The target, a NUDIX hydrolase superfamily protein from Bacillota, has the sequence: MIEIIKNKNNLSELEINNIVTRVKALIINSNNQILLGHSYCEYQFPGGHVENNEEFADALKRELKEETGLTYNVDNITPFVLLKRYYKEYPTKNENTKIIIYYYIIKSDEIPNLSNTNLTDEEKDGNFKLRYVPLDIVEDVLKENIESCGDAQGIAEEMLEVLKIYFQNV

The starting binder is a nanobody with the sequence: EVQLVESGGGLVQPGRSLTLSCAASGFSISNYYMGWYRQAPGKQRELVAAIIGGGTNYADSVKGRFTISRDNAKNSIYLQMNSLRPEDTALYYCAASIFVTDDFDYWGQGTQVTVSS

Backbone model:
């Protein structure tokens, strides 16, 4: 498991008073296409927040079911990337936030079942949709998306870093 | 300009077979979510079959009888319809979207399939 640390303000662990944990998946079919979410003009790996007292595999299974309508096999799954981001005074002036993201690889040829999804209000407001993108062009698709829609939250740059590690180790 | 042109519909007897074709122009089908829909008189349009990457999906009413396929070199998808029944009588549409969706971006004009003795 490769670790990425983003800590521009050099926050110490003692300065952190808000921790958010997320799980995300690179879902790849046998034709070398990756399944991406798209909402508010922004691509993302499927996944979401880990709830209190929830195991990571259970959180991943739940989030993927909500977004794709499929129950993926997460038995014995281990992450290949761990990302830590440190934010000073975010989301509020009184909070220093550490965001921890675990990235997993899932191989599947199943097509999402839109009748079984359960999208959040944010996903509905952003017109959340799923797209299969060939791995050989996914970096170009993300770079073009940055040019047309921006990357204010840094999500596309993060995805490019994770994909680079994926291509180097697979 | 994007176009989807269906062909291969007609009048056939129950138990016979037809092959529908959908030729796409203005885009490459290889990266698109593509499907066949049908609409019988007085009924809502329903999904018959869909294809993307290595995966296919079928309506329960046609499983085992219909097969969707794709030929990237001809930029076309096909629907092989075997063991046709009177209830398969409908206007059949080809549809395409870059996203996996029920709200497709592009639709063909449709081709009529009539199954009657």

The site combines strand residues of the target, chiefly Q33, H38, Y43, K129 to Y132 and P134, with loop residues including N31, D109, I111 and L114. Numbering runs sequentially along each chain and follows no antibody scheme. All structures and binding outcomes here are computed, and none has been measured.

The first mutation, T101→V, replaces a CDR3 threonine that grazes target L114. The variant is predicted to bind about as strongly as the starting design, which remains the parent, the best design so far. Valine rests against target K129, but the contact brings no evident benefit.

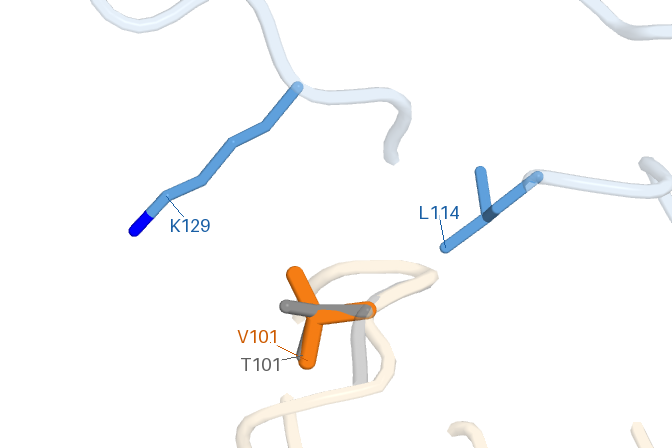
T101→V near target L114 and K129, with the old side chain gray, the new one orange and target residues blue. Here and below, any dashes link polar atoms that lie close in one sampled model; the description keeps to bonds found in a majority of the models.

In CDR2, G55→Y puts a large ring where glycine lightly touches target D109 and I111. The prediction is a large regression from the parent. No reliable pose emerges, so crowding is only a possible explanation.

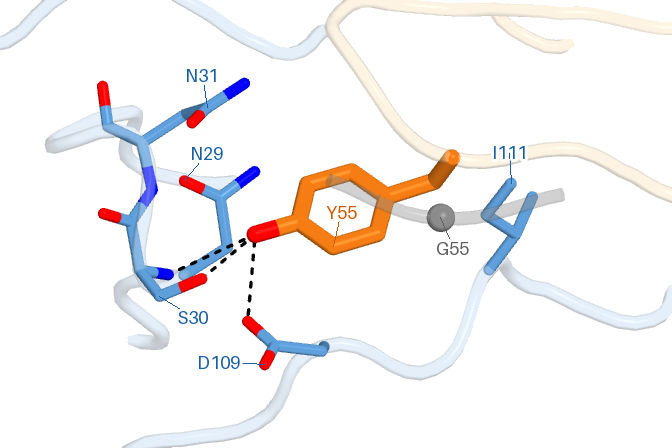
G55→Y beside target N29, D109 and I111.

F99→W enlarges a CDR3 ring that lies against target H38, K129 and R131. With it introduced, predicted affinity rises, and the variant becomes the parent. Tryptophan keeps those contacts and reaches target Y43, while binder V100 gains packing against target L130. The broader indole probably covers this patch of rings and long side chains more fully.

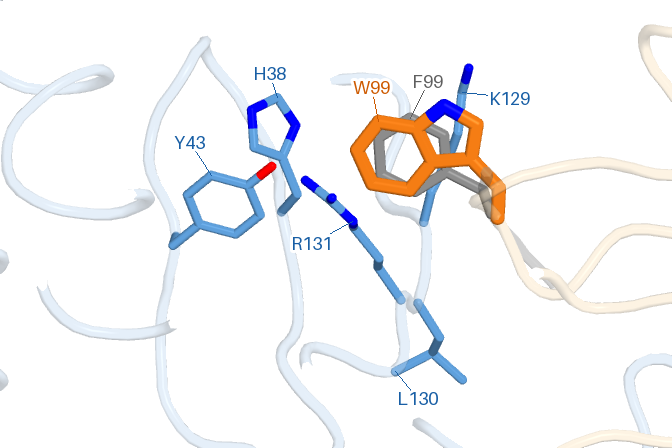
F99→W among target H38, Y43, K129, L130 and R131.

G54→E/G55→V replaces two glycines, the first skimming target S30, N31 and D109, the second target D109 and I111. This variant is predicted to be a far weaker binder than the parent. V55 packs against target N29, D109 and I111, and E54 only brushes target N31, while binder S30 loses its backbone hydrogen bond to target Q33. The added bulk may shift the binder.

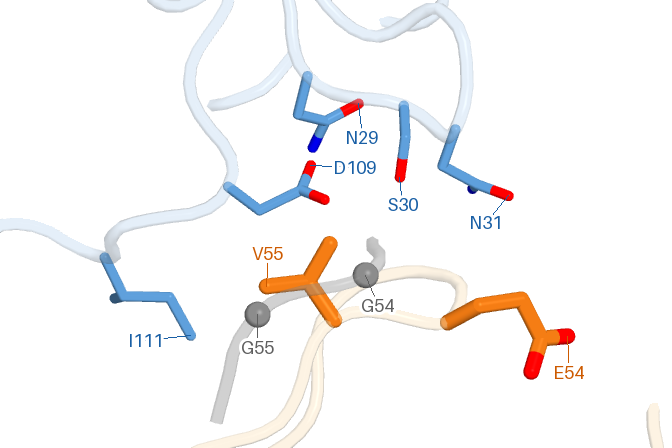
G54→E/G55→V beside target N29, N31, D109 and I111.

G53→K/W99→Y alters a glycine at the edge of target N29, N31 and Q33, along with the tryptophan on target H38, Y43, K129 and R131. The computed result is a steep regression. Without a dependable pose, neither mutation can be singled out.

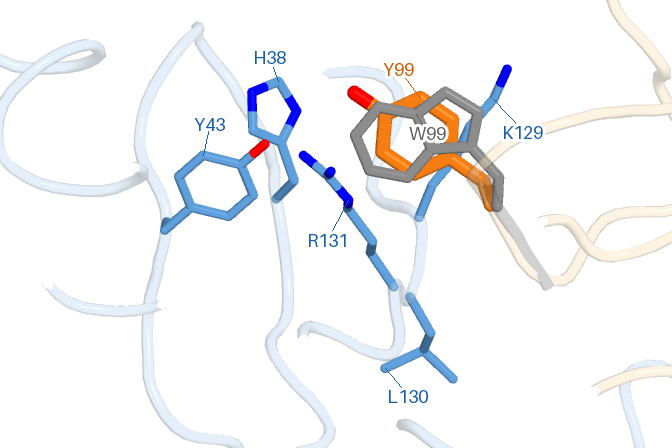
W99→Y with target H38, Y43, K129 and R131.

I52→L/W99→Y pairs the same ring change with a mutation in CDR2, where isoleucine sits against target I111 and Y132. Predicted affinity falls sharply. Leucine keeps both partners, but tyrosine misses target Y43, and binder V100 loses target Y132. Packing appears to suffer in both places.

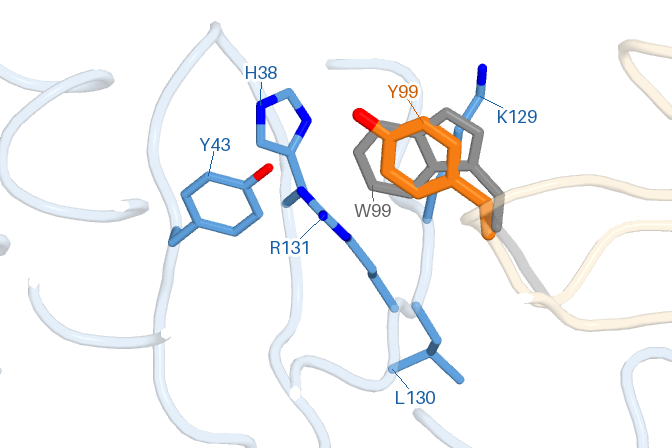
W99→Y facing target H38, Y43, K129 and R131.

G54→M/V100→Q changes the glycine near target N31 and a valine that contacts target P112, L130 and Y132, with a backbone-to-backbone hydrogen bond to L130. The variant is modelled as the weaker binder. Glutamine preserves these contacts and M54 adds a backbone hydrogen bond to target N31, so contacts alone do not explain the loss. A polar amide may suit the valine's hydrophobic surroundings poorly.

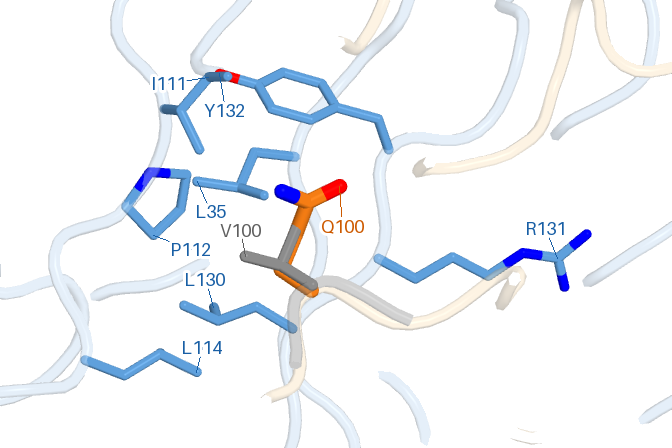
V100→Q among target P112, L114, L130 and Y132.

I52→L now appears alone, at the position touching target I111 and Y132. It is a predicted regression from the parent. Leucine meets the same residues, but binder V100 trades target Y132 for L114. Moving a side-chain branch seems enough to disturb how the neighboring CDR3 sits.

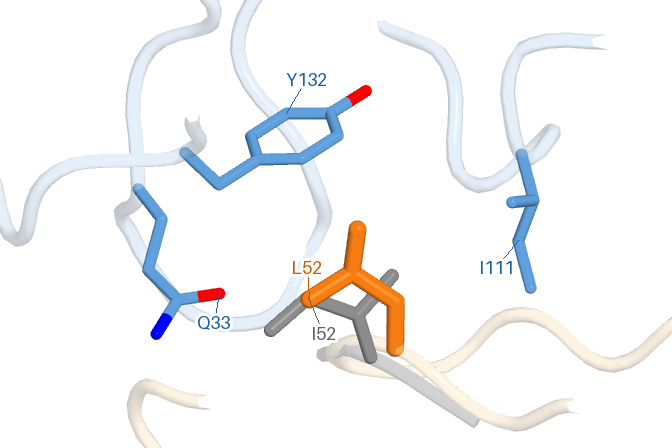
I52→L beside target Q33, I111 and Y132.

G53→L/G54→N replaces two glycines in light contact with the target around N31. With the pair introduced, expected affinity drops steeply. L53 lies against target N31 and Q33, and N54 hydrogen-bonds to target N31. Target Q33 gains a hydrogen bond from binder N31 but loses the one from binder S30. The new contacts may come at the price of a strained loop.

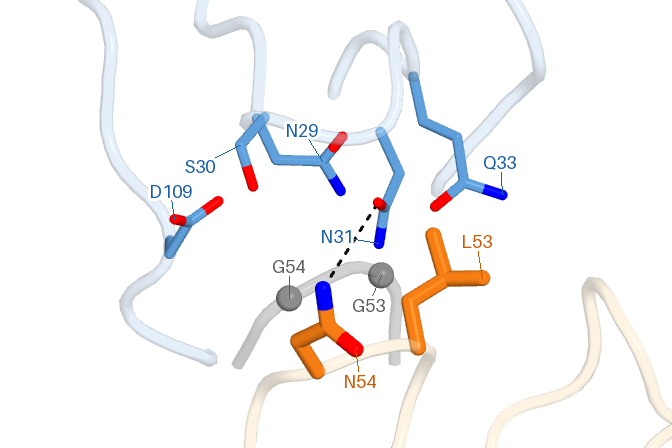
G53→L/G54→N near target N29, N31, Q33 and D109.

T101→I/D102→M makes two CDR3 residues hydrophobic, both previously just within reach of target L114. The variant is predicted to bind more weakly than the parent. Methionine settles against L114, while isoleucine only grazes target L114 and K129. That packing may be too little to repay the loss of polar groups.

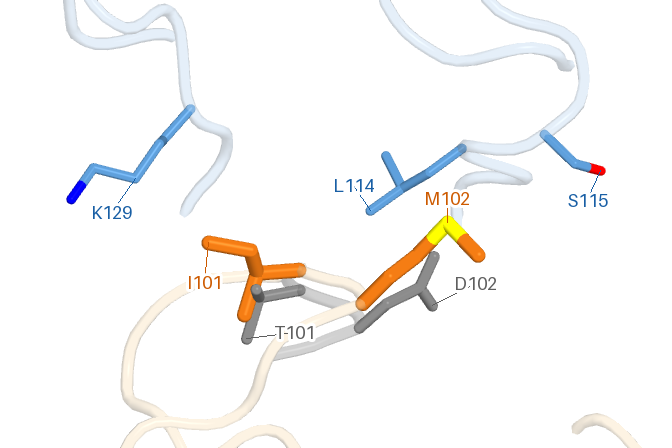
T101→I/D102→M near target L114, S115 and K129.

G54→A/D105→E adds a methyl group where glycine skims target S30, N31 and D109, and lengthens a CDR3 aspartate with no lasting target contact. The prediction is an improvement, and both mutations join W99 in the parent. A54 makes a backbone hydrogen bond to target N31, while E105 still has no steady partner. Alanine may steady the loop without crowding it, although its effect is not isolated.

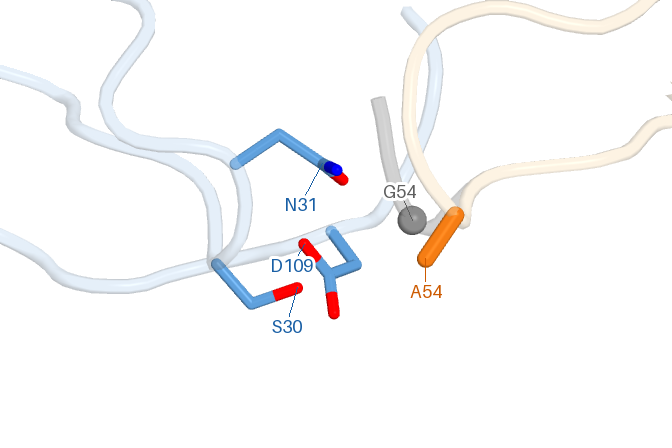
G54→A beside target S30, N31 and D109.

T101→L returns to the threonine that brushes target L114. With leucine in place, computed affinity falls. It packs against target K129, as valine did without penalty, so the contacts leave the difference unexplained.

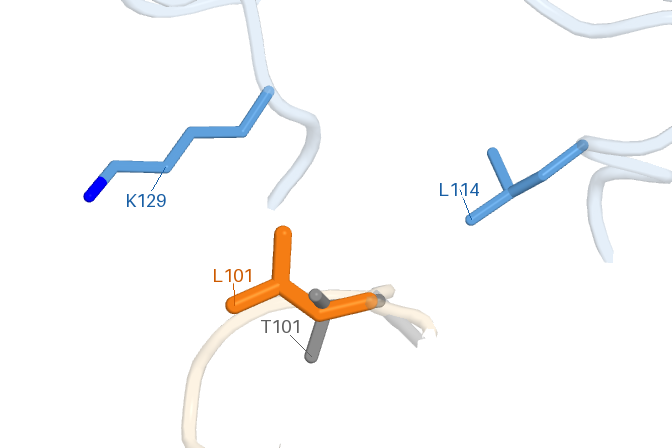
T101→L near target L114 and K129.

I52→L/W99→Y is next built on the current parent, where I52 still meets target I111 and Y132, and W99 spans target H38, Y43, K129 and R131. It is predicted to be much the weaker binder. Again Y99 falls short of target Y43 and binder V100 leaves target Y132, this time touching L114. The parent's newer mutations apparently do not compensate.

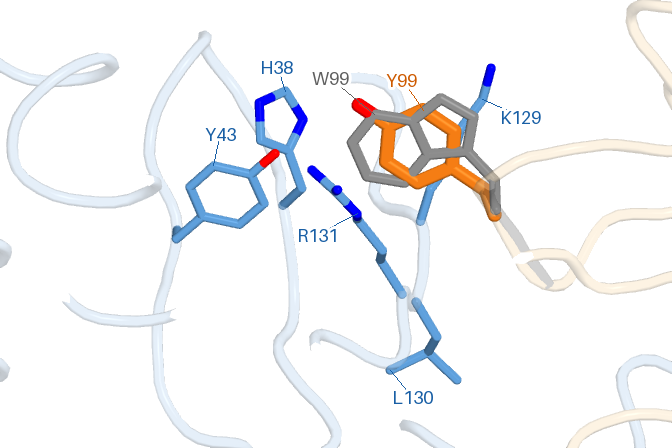
W99→Y alongside target H38, Y43, K129 and R131.

N31→V/W99→E changes the binder's CDR1 asparagine, which rests on target P134, and puts an acid in place of the tryptophan beside target K129 and R131. The modelled outcome is a large regression. Valine keeps P134, but glutamate retains only K129. Binder Y33 and V100 pick up target I111 and L114, respectively. Complementary charge seems a poor substitute for aromatic surface, though V31 may share responsibility.

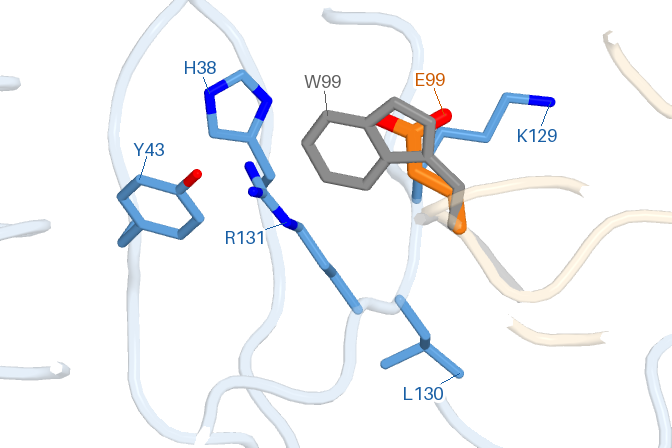
W99→E among target H38, Y43, K129 and R131.

S28→T/I52→M alters a CDR1 serine with no steady target contact and the isoleucine against target I111 and Y132. Predicted affinity rises, and both mutations pass into the parent. T28 stays unengaged, methionine keeps both partners, and binder W99 gains target L130. A flexible, unbranched chain at 52 may let CDR3 settle better, but neither mutation is tested alone.

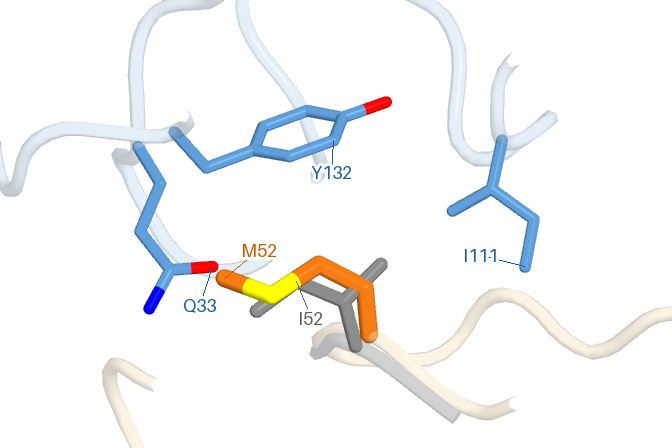
I52→M beside target Q33, I111 and Y132.

M52→L/W99→Y replaces that methionine, on target I111 and Y132, and the tryptophan on target H38, Y43 and K129 to R131. The variant is expected to bind far more weakly than the parent. Leucine holds its partners, but tyrosine loses target H38 and Y43, and binder V100 no longer packs against target L130 or Y132. Looser CDR3 packing is the likely cause.

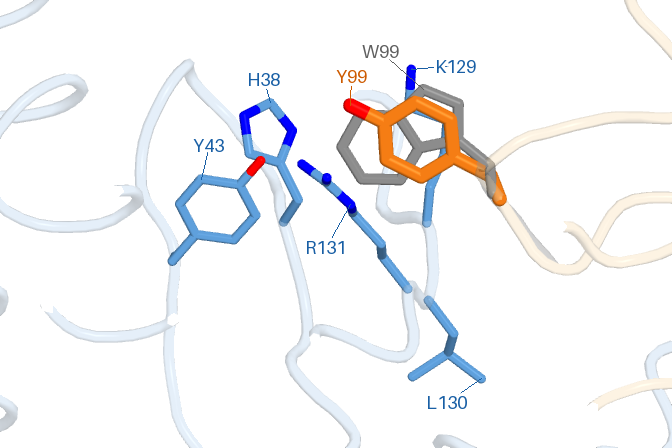
W99→Y with target H38, Y43, K129, L130 and R131.

The best design carries S28→T/I52→M/G54→A/F99→W/D105→E and is predicted to bind far better than the start, with a confidently modelled interface. Its sequence is: EVQLVESGGGLVQPGRSLTLSCAASGFTISNYYMGWYRQAPGKQRELVAAIMGAGTNYADSVKGRFTISRDNAKNSIYLQMNSLRPEDTALYYCAASIWVTDDFEYWGQGTQVTVSS

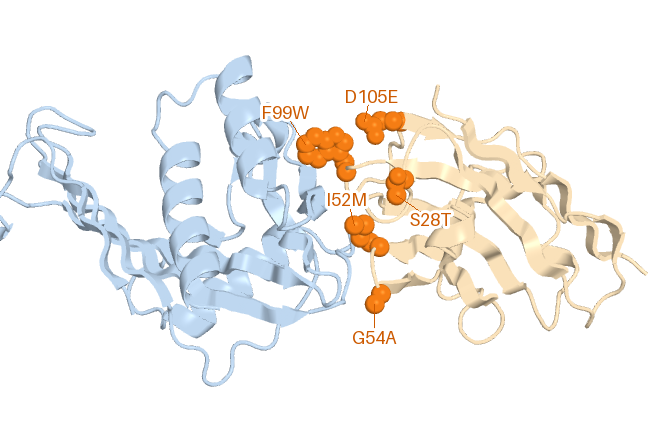
The final complex, with the target pale blue, the binder pale orange and side chains that differ from the start as orange spheres.

The predictions favor an interface centered on binder residues 98 to 100. I98 lies on target R131, and position 99 does best with tryptophan, whose broad ring reaches target H38, Y43 and K129 to R131. Compact, hydrophobic V100 packs against target P112, L130 and Y132 and pairs its backbone with L130. Nearby, position 52 suits methionine or isoleucine against target I111 and Y132. CDR1 lends support, with binder S30 and N31 hydrogen-bonding to target Q33, binder N31 on target P134 and binder Y33 on target I111.

The models also favor small residues at binder positions 53 to 55, with glycines flanking an alanine that makes a backbone hydrogen bond to target N31. They argue against bulk in that loop, leucine at 52 and larger hydrophobic residues around 101 and 102. Tyrosine and glutamate at 99 also fare poorly, though both appear only alongside other mutations. Added contacts alone do not ensure better predicted binding, least of all when binder V100 leaves target Y132 or binder S30 loses its bond to target Q33.